The target was the SseB protein N-terminal domain-containing protein from an unclassified Cellulomonas.

Target sequence: MAVRLFRRRERIPAWAADIATLGAEATTQLLRRVLVLSPAYLAIDAFEMPGTDASAEPFRAALLEHSPGRQTGILVPVSDQGLVDAFCRFAPYSADAVMGRTGAADLIVQCLDGETVLIEMTDEELQLTGVELTALWRQVP

Starting minibinder sequence: MTLELVSIAIELLEEEIKKNPSPDKEKALAMLKDLREPVAKGDKDAIIKKFYKHKPELDRLILKIAPESPDFTYYARDFMDYVFMEFIVLQ

Predicted structure:
Amino acid sequence: MAVRLFRRRERIPAWAADIATLGAEATTQLLRRVLVLSPAYLAIDAFEMPGTDASAEPFRAALLEHSPGRQTGILVPVSDQGLVDAFCRFAPYSADAVMGRTGAADLIVQCLDGETVLIEMTDEELQLTGVELTALWRQVP
Amino acid sequence: MTLELVSIAIELLEEEIKKNPSPDKEKALAMLKDLREPVAKGDKDAIIKKFYKHKPELDRLILKIAPESPDFTYYARDFMDYVFMEFIVLQ
Repeated sequence: MAVRLFRRRERIPAWAADIATLGAEATTQLLRRVLVLSPAYLAIDAFEMPGTDASAEPFRAALLEHSPGRQTGILVPVSDQGLVDAFCRFAPYSADAVMGRTGAADLIVQCLDGETVLIEMTDEELQLTGVELTALWRQVP
Repeated sequence: MTLELVSIAIELLEEEIKKNPSPDKEKALAMLKDLREPVAKGDKDAIIKKFYKHKPELDRLILKIAPESPDFTYYARDFMDYVFMEFIVLQ
């Protein structure tokens, strides 16, 4: 392999857990805790997913109402508390939901396919949010 | 920068396939190559369309491949993050 000109950028360690093991409500609460970090953006896919609990459907509908004609990559205004709550309540069931930063190490938290929650937070951010990396979490390289 | 990241990720994944082939790696490779084409052309509309097409499954495959291929994972995740930031968030 040829020597690469790009330096490998530093990346915050990532941790993943199964949503089935954490539970959807615990995942929603984790997302609410991450809001303490004042994410630069929230983005979510709101198309229908198998296995979405009936209690989450009003929140999915609110996200779609906010974004007529586009069900993917819906940007949720961080100042709209109702839509931010809808994000947090539907994300555990969604195909893709992200809270991010600007700049390097963009990702803070991601929910994937109703199956996995991924966090990428520094030790300081873990302290600020109160998120604990229990045995349910595995490190991702 | 996005072209360089995806090209490095593709090279690393091709090497991993030679060592330890798997259907998941082949799927991820095909998706990354499909994304590289419009990135190389600077075709913004095609980048956005194909990115949305592939993102959920590609993110999942990258996460599944990650234990075997940490260097690939680093560049692939950076690529996905930069495309998302540049073409979705900052639009």

All structures and mutation effects described here were computed, not measured in experiments.

## Design 1

The first design added L12D, Y52T and A66M to the starting binder, and predicted binding was reduced. Position 12 lay in helix 1 and the others in helix 3. Neither binder could be placed reliably on the target, so contacts offered no explanation.

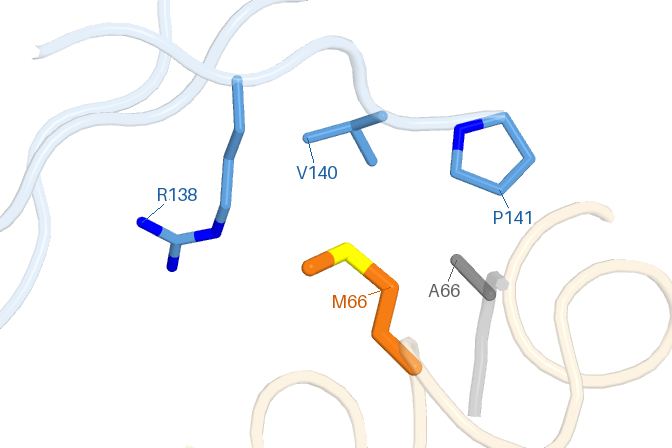
A66M with target residues R138, V140 and P141, showing the old side chain in gray, the new one in orange and the target's residues in blue. These views use one predicted model apiece and draw its polar contacts as dashes; the text counts only contacts that most of the models share.

## Design 2

Combining E15K in helix 1 with T73V and D78V in helix 4 reduced predicted binding relative to the start. Two acidic side chains were gone, but with the binding mode still uncertain, the cause was unclear.

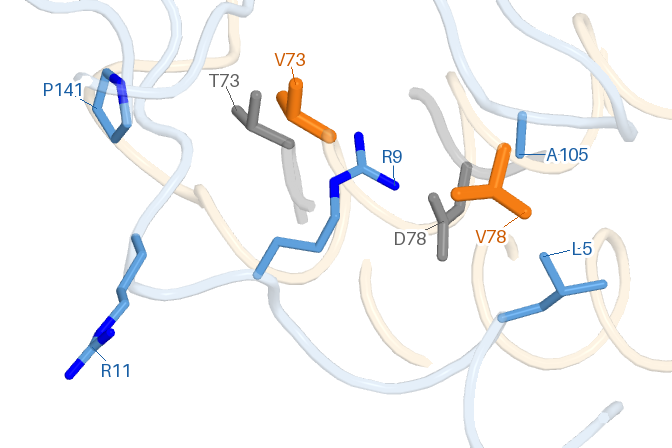
D78V and T73V with target residues including R9, R11 and P141.

## Design 3

Y74Q, in helix 4 of the starting binder, improved predicted binding. The complex now had a well-defined arrangement, with the glutamine lying against target R8 and hydrogen-bonding to it. A flexible polar side chain may have suited that arginine-rich loop in this arrangement. This became the best design so far.

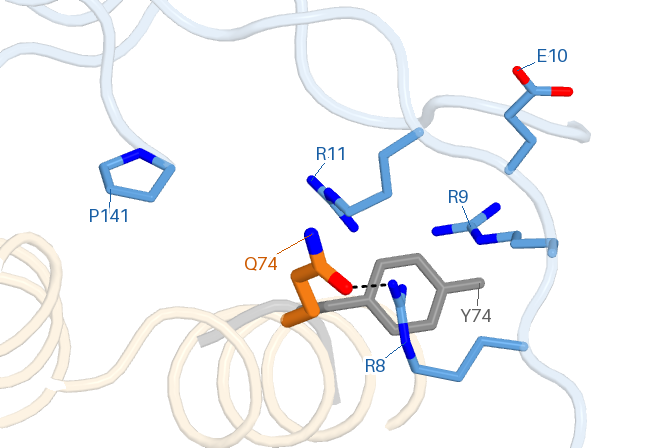
Y74Q with target residues R8, R9, E10 and R11.

## Design 4

Adding P56K in helix 3 and D81N and M85F in helix 4 greatly improved predicted binding. The binder shifted on the target. Where P56 had touched target A95, the lysine met D113 and formed a salt bridge with E115.

Binder D81 had paired with target R9 and R11 but sat near the similarly charged D106. The neutral asparagine instead contacted target L107 and hydrogen-bonded to Q110. F85 kept the methionine's contact with target Y41 and added A104, while binder Y52 moved onto target D45 and F47.

Better charge matching and packing probably contributed, though no mutation could be credited alone. All three joined Y74Q in the best design so far.

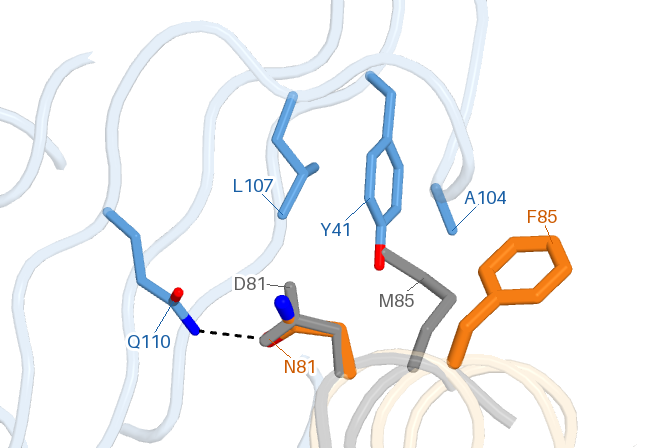
D81N and M85F with target Y41, A104, L107 and Q110, the old binder overlaid on the new pose.

## Design 5

With E4L in helix 1 and Y82N and F84L in helix 4, predicted binding was sharply reduced. Binder F84 had covered target A43, I44, D45, G73 and D96, whereas leucine reached only V98. N82 merely grazed target A105, and binder Y52 lost its hold on D45 and F47. A new contact between L4 and target F6 apparently could not offset the lost aromatic packing.

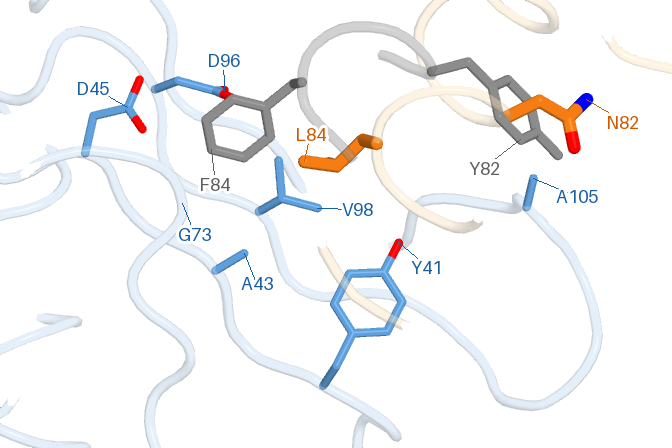
F84L and Y82N with target residues including A43, D45, V98 and A105.

## Design 6

A66K in helix 3 left predicted binding essentially unchanged. The alanine had only brushed target V140 and P141, and the lysine found no lasting partner, suggesting a peripheral position. The mutation was not kept.

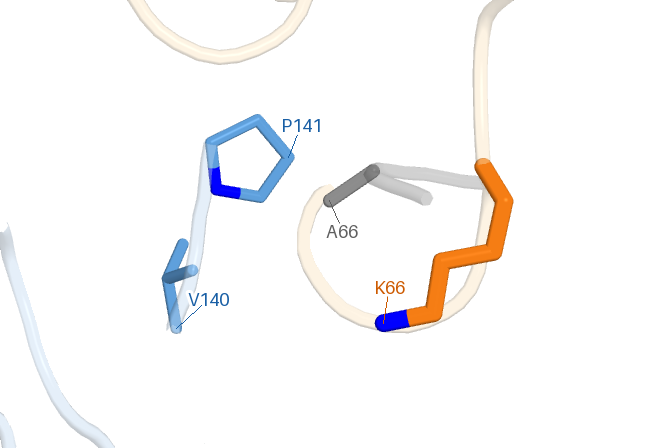
A66K with target V140 and P141.

## Design 7

Predicted binding stayed about level with F85I. Isoleucine still rested on target Y41, though the A104 contact disappeared, as did the salt bridge from binder R77 to target E120. An aromatic ring seemed optional here, but F85 stayed.

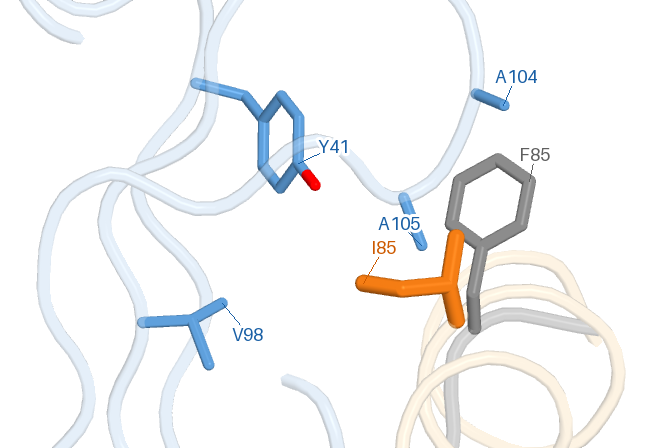
F85I with target Y41, V98, A104 and A105.

## Design 8

Together, Y52F, P70A and Y82A greatly reduced predicted binding. Without its hydroxyl, binder residue 52 lost the hydrogen bond to target D45 and the packing against D45 and F47, lying on T72 and G73. In helix 4, A70 preserved the contact with target P141, while A82 scarcely reached A105. Either tyrosine, or both, may have mattered.

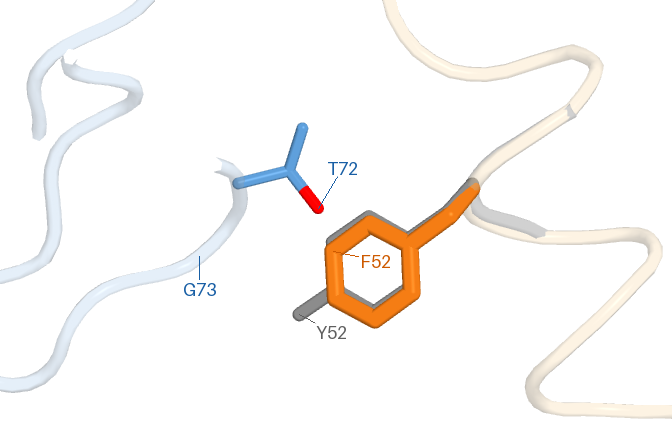
Y52F with target T72 and G73, the old binder overlaid on the new pose.

## Design 9

This design carried Y52I, Q74W and V89D, and its predicted binding was much reduced. No reliable complex emerged. Isoleucine could not supply Y52's hydrogen bond, and aspartate put a charge where V89, in helix 4, had met target G73 and L75. Both were plausible causes, inseparable from the bulky tryptophan.

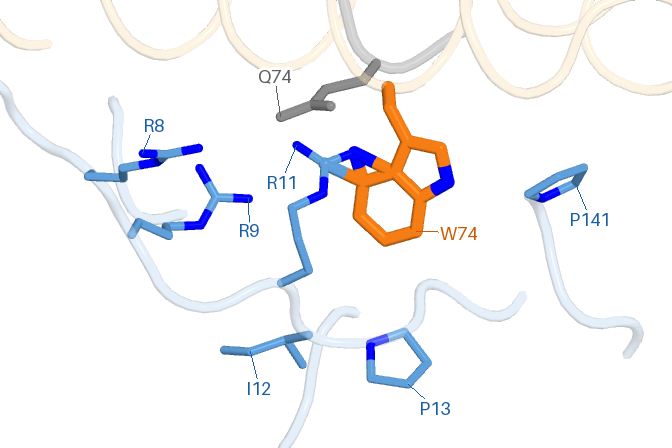
Q74W with target residues including R8, R9, R11 and P141.

## Design 10

I8A in helix 1, with R77D and L90N in helix 4, strongly reduced predicted binding. The binder's placement became uncertain. I8 and L90 had made little contact, whereas R77 had paired with target E120. Since design 7 tolerated losing that salt bridge, repulsion from the reversed charge was a likelier explanation, although effects on the binder's fold were also possible.

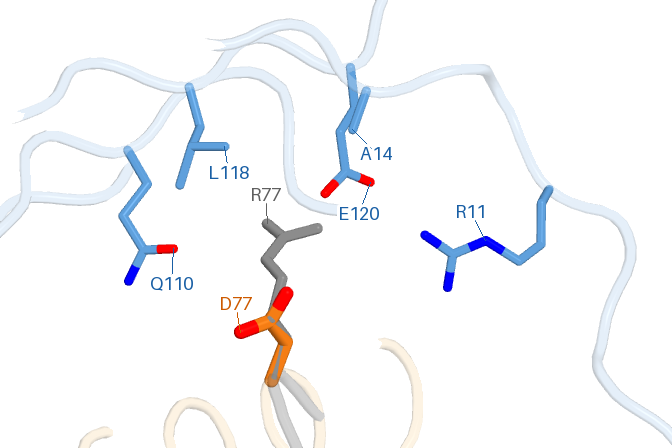
R77D with target residues including R11, Q110 and E120, the variant overlaid on the earlier design's pose.

## Design 11

D78Q made no appreciable difference to predicted binding. It removed a salt bridge to target R9 and formed no stable contact in its place, suggesting that this charge pair contributed little. The best design so far retained D78.

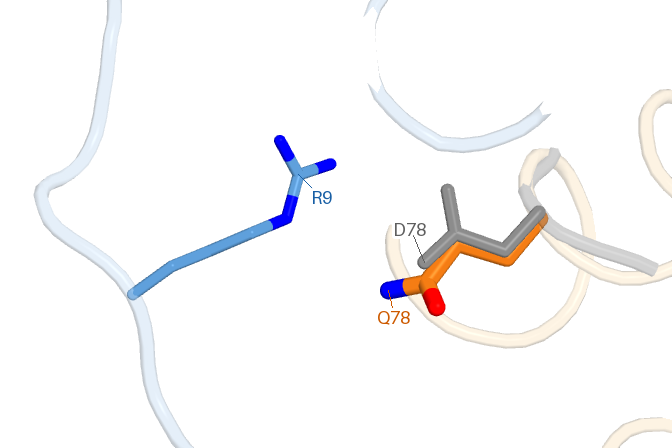
D78Q with target R9.

## Design 12

After F51Y and Y52D in helix 3 and D71S in helix 4, predicted binding was reduced. Binder positions 51 and 71 had little or no target contact before or after. Y52D gave up target D45, F47 and T72, making the missing tyrosine the leading suspect.

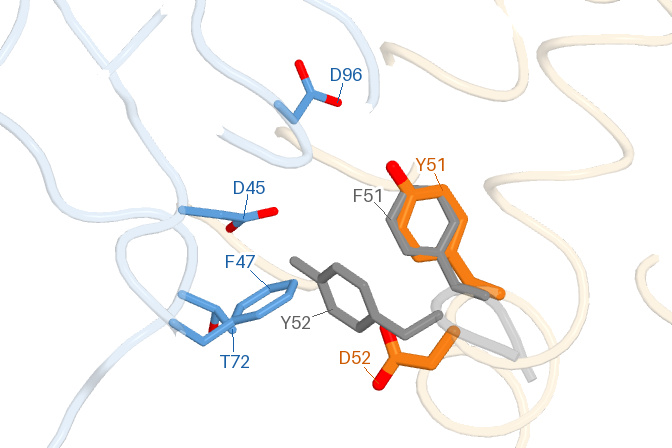
Y52D and F51Y with target D45, F47, T72 and D96.

## Design 13

The combination of L63D, F84D and the loop mutation Q91M reduced predicted binding severely. The complex could no longer be modelled with confidence. L63, in helix 3, had rested against target T116 and V140, and F84 had lain beside the target's acidic D45 and D96. The aspartates probably sacrificed hydrophobic packing and introduced repulsion.

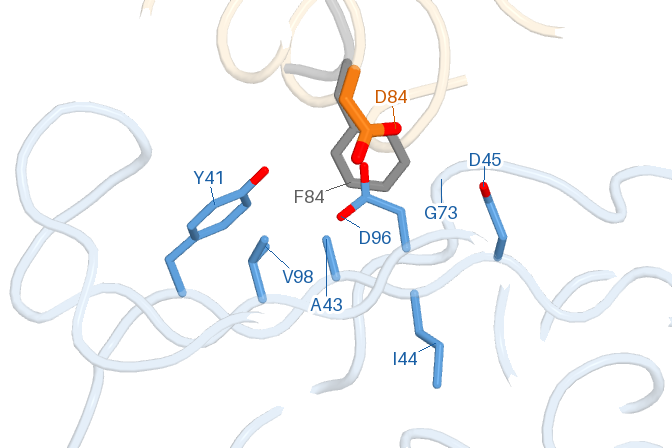
F84D with target residues including A43, D45 and D96, the variant overlaid on the earlier design's pose.

## Design 14

With E4D, K56H and F84W, predicted binding was about the same. Tryptophan covered much of the phenylalanine's patch and hydrogen-bonded to target D45. Histidine replaced the salt bridge to target E115 with a hydrogen bond, and D4 hardly reached the target. These looked like workable substitutes, but none was carried forward.

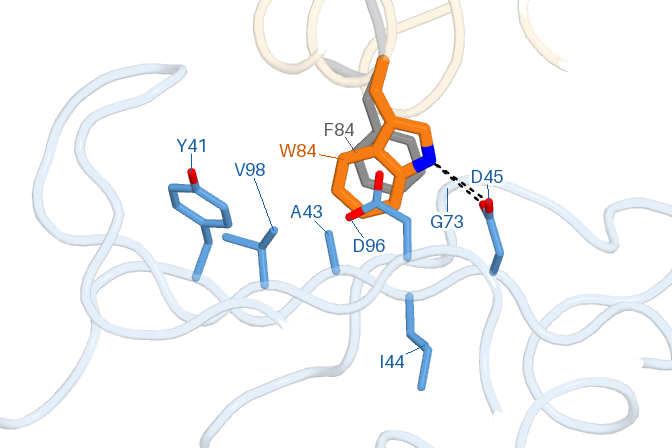
F84W with target residues including A43, I44, D45, D96 and V98.

## Design 15

Q74Y, D78V and N81Q left predicted binding roughly unchanged. The restored tyrosine contacted target F6, R11 and P141, valine lost the R9 salt bridge, and Q81 added a hydrogen bond to target E120 while keeping L107 and Q110. Glutamine at binder position 74, helpful earlier, seemed dispensable in this setting. The mutations were not adopted.

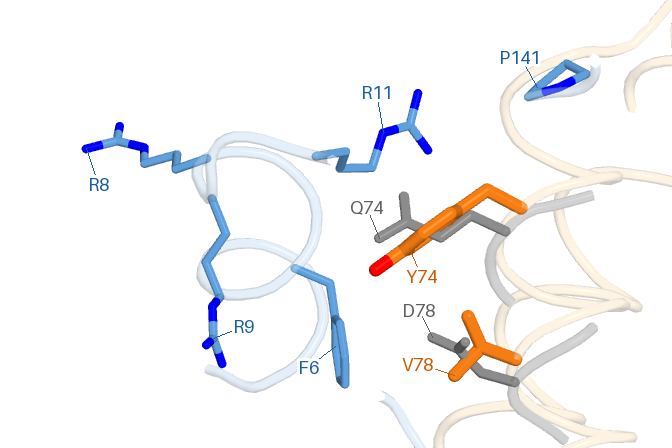
Q74Y and D78V with target F6, R8, R9, R11 and P141.

## Design 16

Predicted binding held steady with Q74L, F85H and Q91A. Leucine maintained the contact with target R11, and histidine those with Y41 and A104. A91 gained a backbone hydrogen bond to target R70, while binder Y82 slipped off A105. The interface was largely preserved, and the best design so far stood.

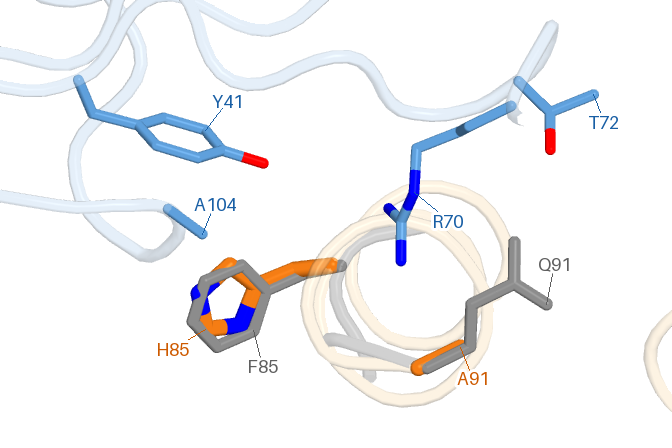
F85H and Q91A with target Y41, R70, T72 and A104.

## Design 17

F85L had little effect on predicted binding and was not kept. Leucine stayed against target Y41 and traded A104 for A105. Every side chain tried here reached Y41, suggesting that this surface accepted several shapes.

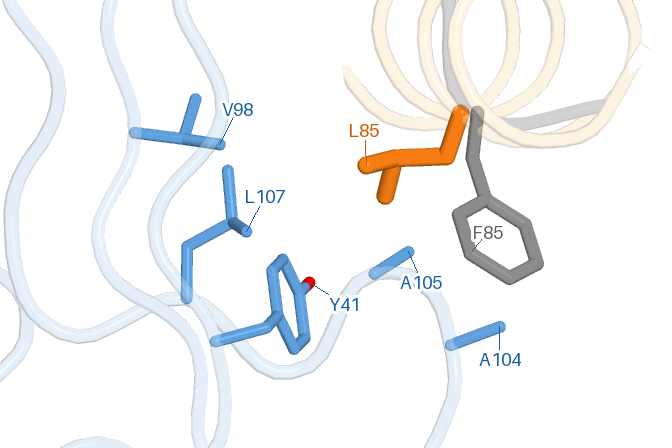
F85L with target residues including Y41, A104 and A105.

## Design 18

With I88T in helix 4, predicted binding was effectively unchanged. Threonine preserved both the packing against target T72 and the backbone hydrogen bond to R70, which probably explained the tolerance. I88 was retained.

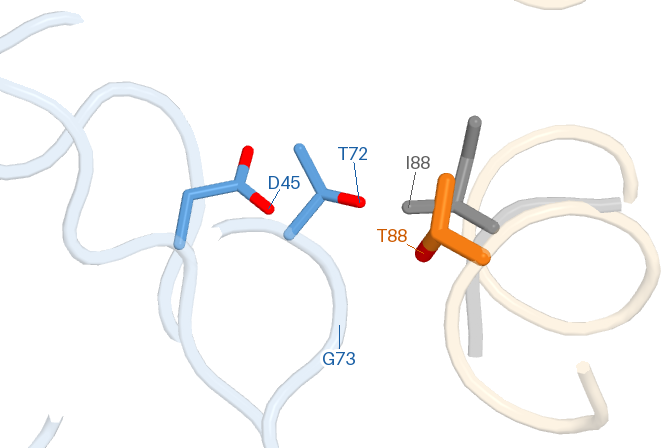
I88T with target D45, T72 and G73.

## What the predictions favored

Design 4 was the best overall, carrying P56K, Y74Q, D81N and M85F. Its interface was confidently modelled, and its predicted binding was greatly improved over the start.

Final sequence: MTLELVSIAIELLEEEIKKNPSPDKEKALAMLKDLREPVAKGDKDAIIKKFYKHKKELDRLILKIAPESPDFTQYARDFMNYVFFEFIVLQ

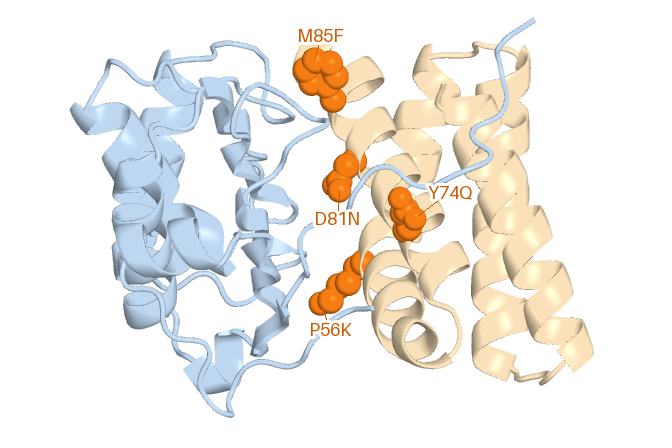
The whole final complex, with the target in pale blue, the binder in pale orange and side chains that differ from the start as orange spheres.

The predictions favored an interface built on binder helices 3 and 4, with two apparent aromatic anchors. One was tyrosine at 52, whose ring and hydroxyl engaged target F47 and D45. The other was phenylalanine or tryptophan at 84, spanning target A43, I44, D45 and D96. Binder L63, Y82 and V89 added packing around them. These positions were only ever mutated alongside others, so their individual importance remained an inference.

Near the target's acidic residues, the favored design offered positive or neutral polar partners: K55 for target D96 and D113, K56 and R60 for E115, and R77 for E120, with histidine tolerated at 56. An amide at binder position 81 suited target Q110. Binder position 85 accepted various medium or large side chains against Y41, and positions 66, 74, 78 and 88 had some latitude once the interface was established.

The predictions argued against replacing binder Y52, shrinking the aromatics at 82 and 84, or placing aspartate at 63, 77, 84 or 89, where it would displace hydrophobic packing or face the target's own negative charge.